Interviewer: The target is a rhodanese domain-containing protein from Ornithorhynchus anatinus: MAKLFLQVMGHLDMSDTTATSDLIRTWIGQTFPDVEPLATEVLQTWMEVKPGELIILDTRSAAEFDVSHLPGAIRVDPDRKDLSELLQQHLSPEGNDAAGRVPREEIVCYCTVGYRSSSVARALSAGRPSGARRVYNVDGGLVKWASESRRMEDSQGRATQFIHPGNAVWARAVRPELRAWM

The starting minibinder is: SKYTEDELDEKFDKFLKRFFKVADKKGLSEQEKGVRGLRVKQFIEDNGPEEGFYEFFVDVAEGDSEDDIDKVVDIAASPNPKEELLALLKEKQ

Predicted starting complex, target first:
């Protein structure tokens, strides 16, 4: 991913971090048209009004997560083969609810820019029946979230404004004052 | 593939130079160029070894005509670029 981005972006003017972030967001949306985007504003509202109905998946590395993450996020490796089993530990019963209860939880995936998390959201959505739990990718990823000064926590649960940029390539989409490598 | 990774990198950079030159002639914005460039490069990396696309894009990069580049620029915006690129590949064989 990083080499692909560097090679392509080397032919473009990437000096504007907002324009860079918007380009990446647009590319991801076109690459994953089957994945439902979730606006950062909507996610923030949901976290304020229905936090118990959200399963927030951080699809980044532990090092990235430790710098900062969304409050209450569960870190998962995007290549994990047992992701459906892991989620069952956090979900209300689905489909076989004897009381006829519909699933309440929204599954929200994010990563730095939205690529890894869109891949995970696509995989989680595959083969699921109509009316099953909805799966989203955060539009613009943690980059957009951080650029909007929205709440994040470090590994000790303290508020932070910083994000791990992932690599030198994605760092071009992150304002310098928001970057932390550790 | 008959190319080393370094040879493919050089050839793909040559392809991208031509790709963006044609995109400029078509009046695409920096954002449109970037999105299409990322889509094409990702496609090449995902499909290159199995379907002859490395050789196809090397031939397009080193060819005399911008016609194939022009088609690829348009296809990069397509909702289903794989089928269109496969058709272009078969036409060139």
């Amino acid at each position: 991913m990083a080499k692909l981005f560097l090679q392509v972006m080397g032919h473009l003017d990437m000096s504007d971090t907002t324009a860079t972030s918007d380009l990446i967001r647009t590319w991801i949306g076109q690459t994953f048209p089957d994945v439902e985007p979730l606006a950062t504003e909507v996610l923030q509202t949901w976290m304020e009004v229905k936090p118990g109905e959200l399963i927030i998946l951080d699809t980044r590395s532990a090092a990235e997560f430790d710098v900062s993450h969304l409050p209450g996020a569960i870190r998962v490796d995007p290549d994990r083969k047992d992701l459906s089993e892991l989620l069952q530990q956090h979900l209300s019963p689905e489909g076989n609810d004897a009381a006829g209860r519909v699933p309440r939880e929204e599954i929200v995936c994010y990563c730095t820019v939205g690529y890894r998390s869109s891949s995970v959201a696509r995989a989680l959505s595959a083969g699921r029946p109509s009316g099953a739990r909805r799966v989203y990718n955060v539009d613009g990823g943690l980059v957009k979230w951080a650029s909007e000064s929205r709440r994040m926590e470090d590994s000790q649960g303290r508020a932070t404004q910083f994000i791990h940029p992932g690599n030198a390539v994605w760092a071009r989409a992150v304002r310098p004052e928001l970057r932390a490598w550790m | 593939s008959k190319y080393t990774e370094d040879e493919l990198d050089e050839k793909f950079d040559k392809f991208l130079k031509r790709f963006f030159k044609v995109a400029d002639k078509k009046g695409l914005s920096e954002q449109e160029k970037g999105v299409r460039g990322l889509r094409v490069k990702q496609f090449i990396e995902d499909n290159g070894p199995e379907e002859g696309f490395y050789e196809f894009f090397v031939d397009v990069a080193e060819g005399d005509s911008e016609d194939d580049i022009d088609k690829v620029v348009d296809i990069a915006a397509s909702p289903n670029p794989k089928e269109e690129l496969l058709a272009l590949l078969k036409e060139k064989q």

Designer: Every structure and binding effect here is computed, not measured.

Interviewer: Does E5R+L38R in the binder help or hurt?

Designer: It is predicted to hurt badly. Glu5, in helix 1, forms a salt bridge with target Lys3, while Leu38, in helix 2, rests against target Phe5, Val8, Met9 and Trp27. With the arginines, no reliable pose emerges. One probably faces a like charge, and the other brings charge into a hydrophobic patch.

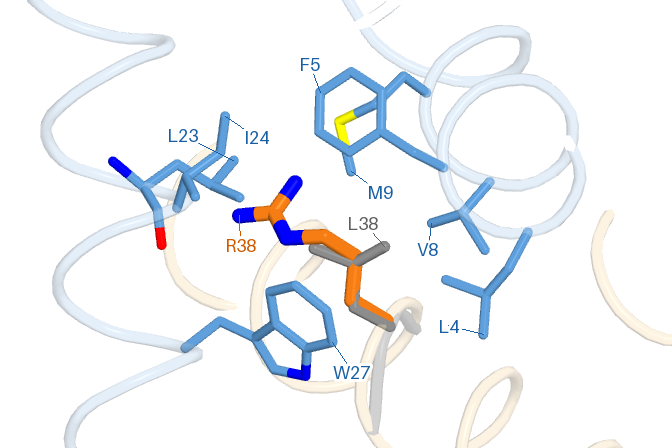
L38R, overlaid on the earlier pose near target Phe5, Val8 and Trp27, with the old side chain gray, the new orange and the target blue. The close-ups each come from a single predicted structure, whose polar contacts are dashed; only those that persist from model to model count as bonds in the text.

Interviewer: Is L16Y+K41Y affinity-enhancing, reducing or neutral?

Designer: About neutral, as modelled. In helix 1, Tyr16 keeps leucine's contact with target Val8 but trades Gln7 and His11 for Leu4. In helix 2, Tyr41 covers target Leu4 and Phe5, giving up lysine's Val8 contact and hydrogen bond to Gln7. Gains and losses seem to cancel, and the starting design stays.

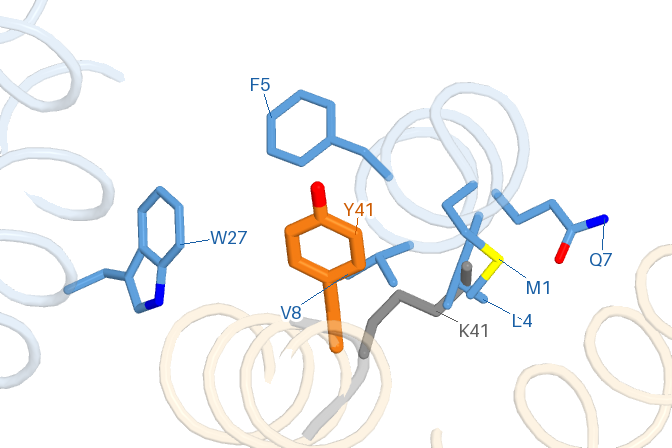
K41Y beside target Leu4, Phe5, Gln7 and Val8.

Interviewer: Would L16W+L38F make a stronger or weaker candidate?

Designer: Stronger, the predictions suggest, so it becomes the best design so far. Trp16 retains target Gln7, Val8 and His11, adds Leu4 and hydrogen-bonds to Gln7. Phe38 meets the same four target residues as leucine. The larger rings plausibly fill this hydrophobic surface better, though their contributions can't be separated.

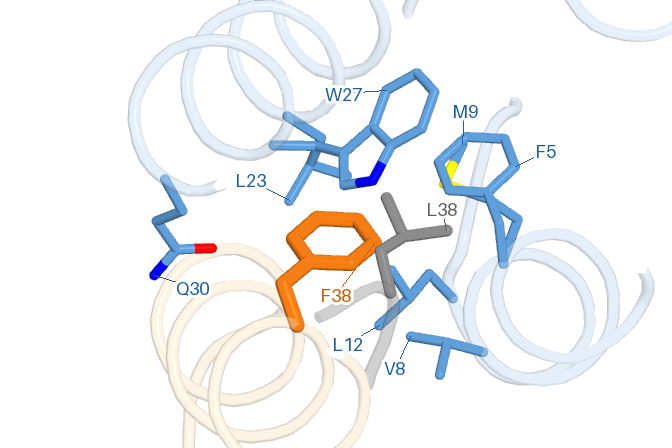
L38F among target Phe5, Val8, Met9 and Trp27.

Interviewer: What does Q31E+E45M do to complex formation?

Designer: It is predicted to be strongly disfavoured. Both sit in helix 2. Gln31 hydrogen-bonds to target Thr26, whereas glutamate only grazes Leu23, and its charge may be unwelcome near target Asp22. Met45 lies against target Met1 instead of Leu4.

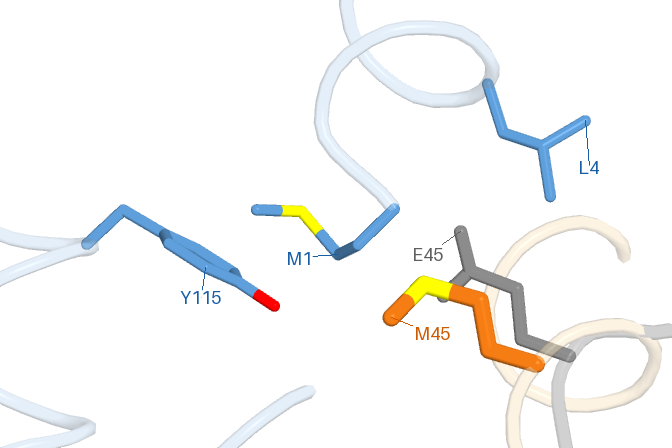
E45M near target Met1 and Leu4.

Interviewer: How does K17Y+K41F affect the thermodynamic favourability of binding?

Designer: It goes down sharply in the prediction. Lys17, in helix 1, leans on target His11, and Lys41 now on Leu4 and Phe5. The variant has no dependable pose to explain the drop. Tyrosine was tolerated at 41 earlier, so ring size there is an incomplete explanation.

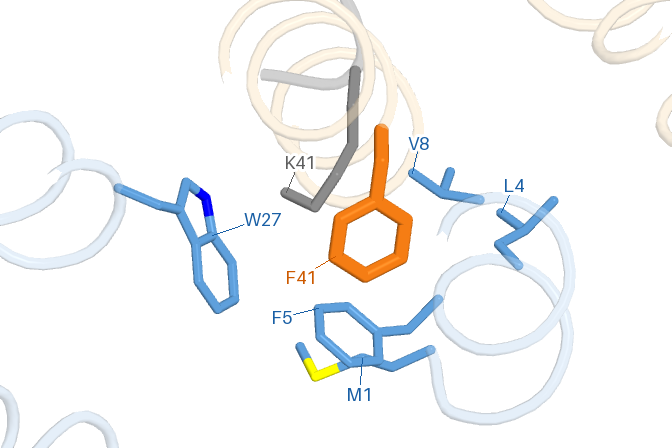
K41F near target Leu4 and Phe5.

Interviewer: Does K17L+Q31E help or hurt?

Designer: It hurts greatly, by prediction. It replaces the lysine against target His11 and the glutamine bonded to target Thr26, and the binder finds no convincing placement. Each position has now featured in two large losses, but neither has been changed alone.

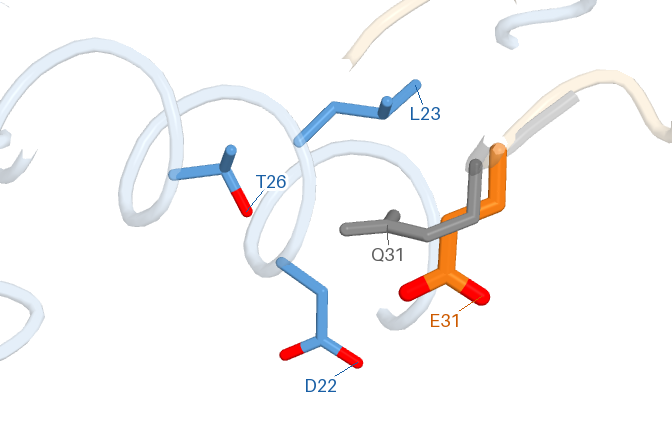
Q31E, overlaid on the earlier pose near target Asp22, Leu23 and Thr26.

Interviewer: How would you categorise F38V+Q42M?

Designer: As strongly affinity-reducing in the model, with no trustworthy pose. Gln42, in helix 2, only brushes target Thr31, while Phe38 spans target Phe5, Val8, Met9 and Trp27. I suspect valine is too short to fill that space.

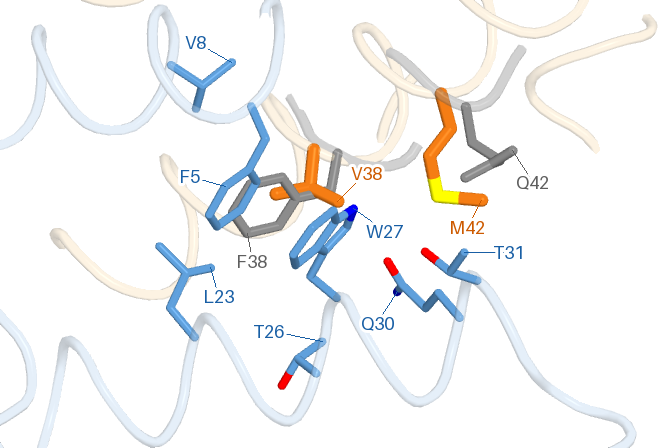
F38V+Q42M near target Phe5, Val8, Trp27 and Thr31.

Interviewer: Is G37M+R39Y a stronger or weaker candidate?

Designer: Much weaker, the predictions say. In helix 2, Gly37 just reaches target Val8, and Arg39 just reaches target Gln30. The variant's placement is uncertain, but glycine may be what lets the helix approach closely, leaving no room for methionine.

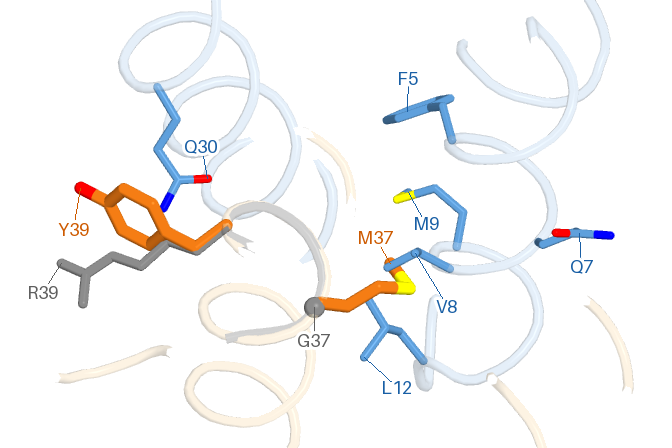
G37M+R39Y, overlaid on the earlier pose near target Val8, Leu12 and Gln30.

Interviewer: What do you expect of K41A+S65D for complex formation?

Designer: It is predicted to be strongly favoured, making this the best design so far. Ala41 still touches target Leu4 and Phe5, and loop position 65 has no lasting target contact before or after. Binder Val35 gains target Leu23 and Thr26 while losing a backbone hydrogen bond to Gln30, which now bonds to binder Arg39. Removing a long, charged side chain may let helix 2 settle better, though Asp65 could contribute indirectly.

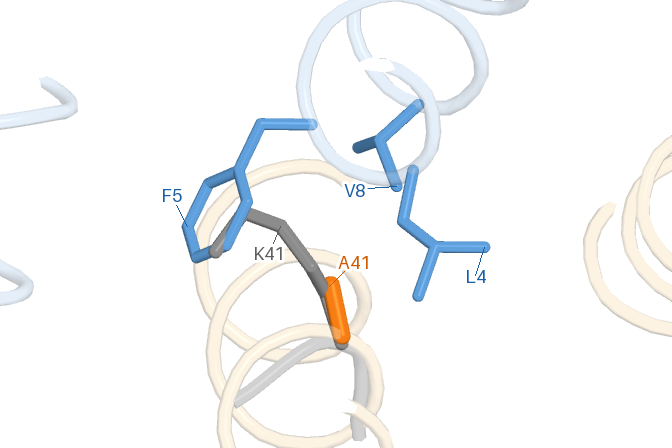
K41A beside target Leu4, Phe5 and Val8, with the old binder overlaid on the new pose.

Interviewer: How does binding favourability respond to R39W+A41I?

Designer: The computed favourability goes down. Trp39 forfeits arginine's hydrogen bond to target Gln30 and only skims Trp27. Ile41 adds target Val8, but binder Gln42 comes off Phe5, bonding to target Tyr115, and binder Ile44 comes off Leu4. The added bulk may displace these neighbours.

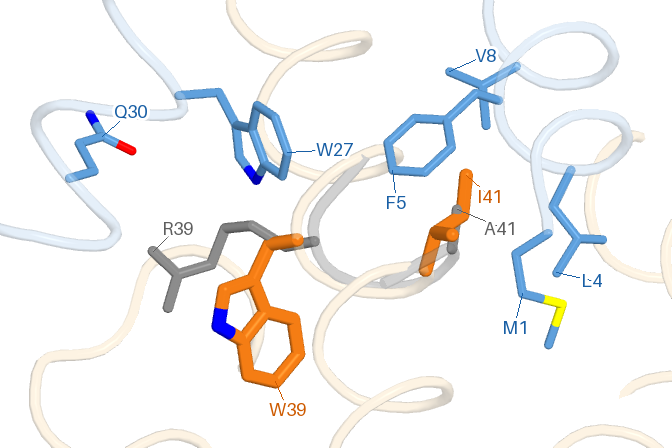
R39W+A41I near target Leu4, Phe5, Trp27 and Gln30.

Interviewer: Does D13E+E45D help or hurt?

Designer: Neither, as predicted, so it isn't kept. In helix 1, the longer Glu13 hydrogen-bonds to target His11, which aspartate hardly reaches. The shorter Asp45 keeps target Met1 but loses Phe5 and a hydrogen bond to the Ala2 backbone. These may offset each other.

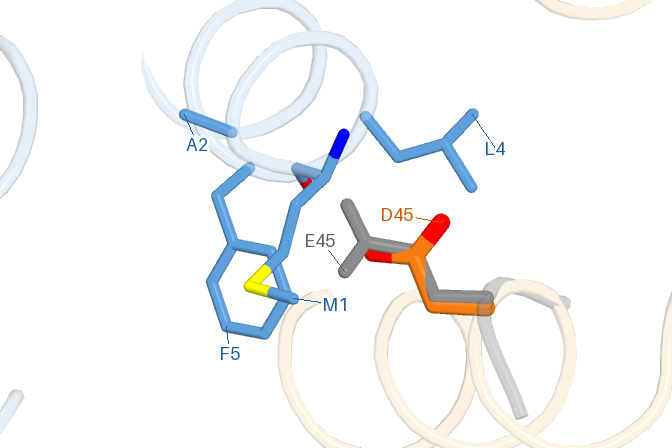
E45D near target Met1, Ala2 and Phe5.

Interviewer: Which affinity category fits V35M+F38Y?

Designer: Reducing, and the predicted loss is large. In helix 2, Met35 keeps target Leu23 and Thr26 but loses Trp27. Tyr38 leaves target Val8, Met9 and Leu23, turning toward Gln30 and hydrogen-bonding to Thr31. Its hydroxyl seems to draw the ring out of the hydrophobic patch, and binder Arg39 also loses its Gln30 bond.

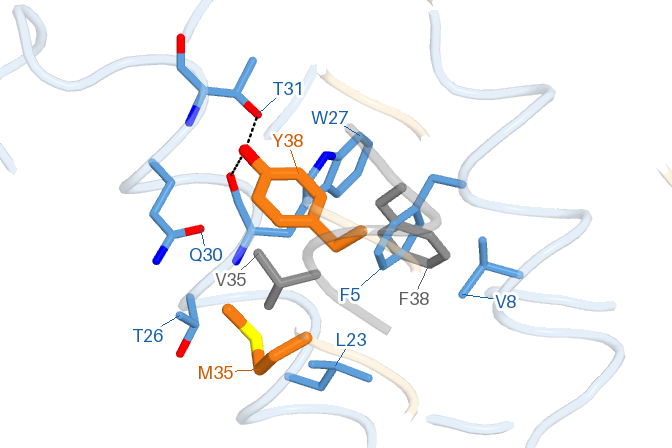
V35M+F38Y near target Leu23, Trp27, Gln30 and Thr31.

Interviewer: Would D6T+E45L be stronger or weaker?

Designer: Neither; it is predicted to be equivalent, and is set aside. Position 6, in helix 1, makes no stable target contact either way. Leu45 keeps target Met1 and Phe5 and exchanges the Ala2 backbone bond for contact with Leu4, apparently an even trade.

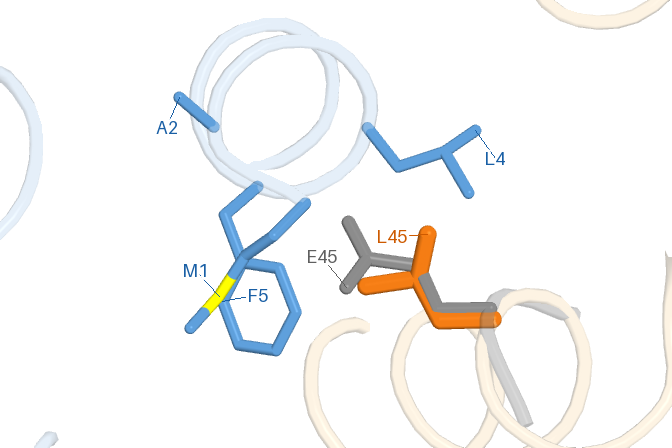
E45L near target Met1, Ala2, Leu4 and Phe5.

Interviewer: What happens to complex formation with Q31N+A41L?

Designer: It is predicted to be heavily disfavoured. The shorter Asn31 loses the bond to target Thr26, and Leu41 touches only Leu4 and Phe5, as alanine does. Binder Val35 loses target Leu23 and Thr26, and binder Arg39 loses Gln30. Those are the contacts that arrived with Ala41, so leucine may be undoing that closer fit.

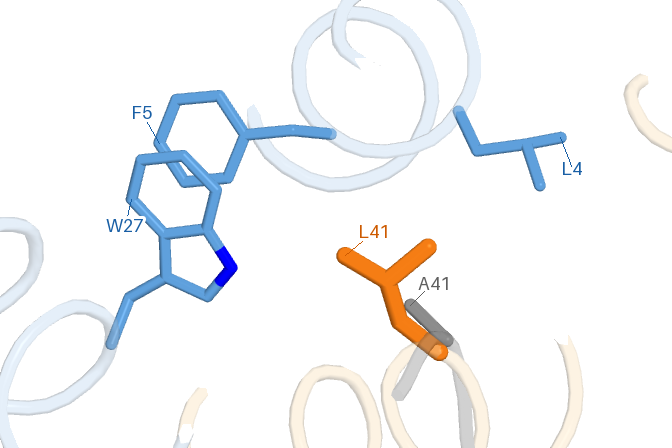
A41L beside target Leu4 and Phe5, with the old binder overlaid on the new pose.

Interviewer: How is binding favourability affected by G34I+I44V?

Designer: It falls steeply in the model. In helix 2, Ile34 presses on target Leu12 and Leu23, which glycine scarcely meets, while Val44 keeps target Leu4. Binder Glu30 stops packing against target Asp13, and Arg39 loses its Gln30 bond. Isoleucine may be wedging the surfaces apart.

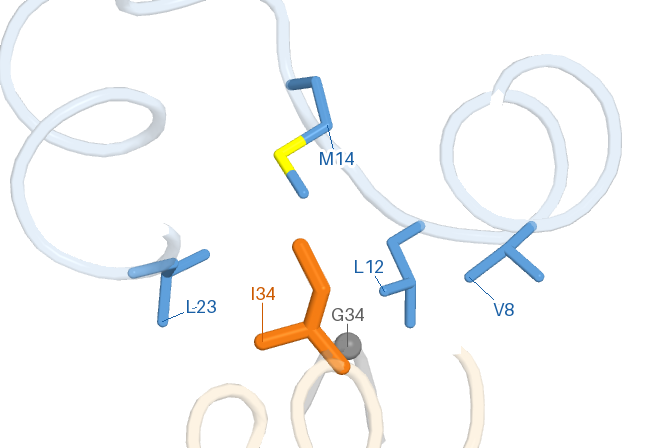
G34I near target Val8, Leu12 and Leu23.

Interviewer: Does Q31L+V60I help or hurt?

Designer: Neither, according to the prediction. Leu31 replaces the hydrogen bond to target Thr26 with hydrophobic contact on Leu23, and position 60, in helix 3, stays clear of the target. That bond therefore seems dispensable when packing compensates.

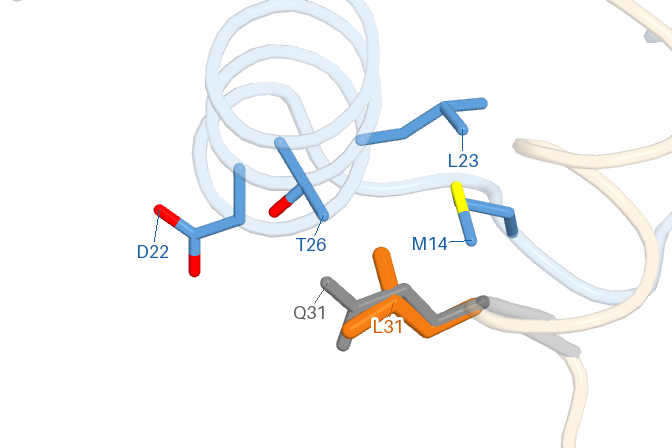
Q31L near target Leu23 and Thr26.

Interviewer: Which design comes out best overall?

Designer: The one carrying L16W+L38F+K41A+S65D, predicted to bind far better than the start, with a confidently modelled interface: SKYTEDELDEKFDKFWKRFFKVADKKGLSEQEKGVRGFRVAQFIEDNGPEEGFYEFFVDVAEGDDEDDIDKVVDIAASPNPKEELLALLKEKQ

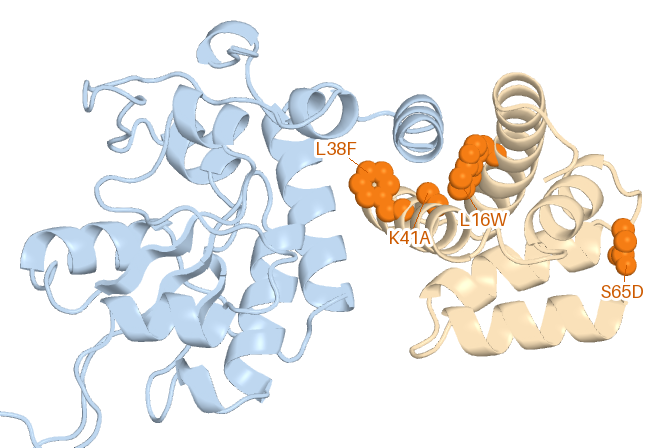
The final complex, with the target pale blue, the binder pale orange and the substituted side chains as orange spheres.

Interviewer: What does this target want from a binder?

Designer: The predictions favour hydrophobic cover over target Leu4, Phe5, Val8, Met9, Leu23 and Trp27. On the binder, that means phenylalanine at 38, tryptophan at 16, valine at 35 and alanine at 41, with glycines kept at 34 and 37. Around that core, they favour keeping Asp9 paired with target Lys3, Lys17 against His11 and Arg39 bonded to Gln30. Position 31 accepts glutamine or leucine, and 45 accepts glutamate, aspartate or leucine.

They argue against arginine, valine or tyrosine at 38, glutamate or asparagine at 31, and added bulk at 34, 37 or in place of Ala41. Every substitution came paired with another, so these preferences remain inferences.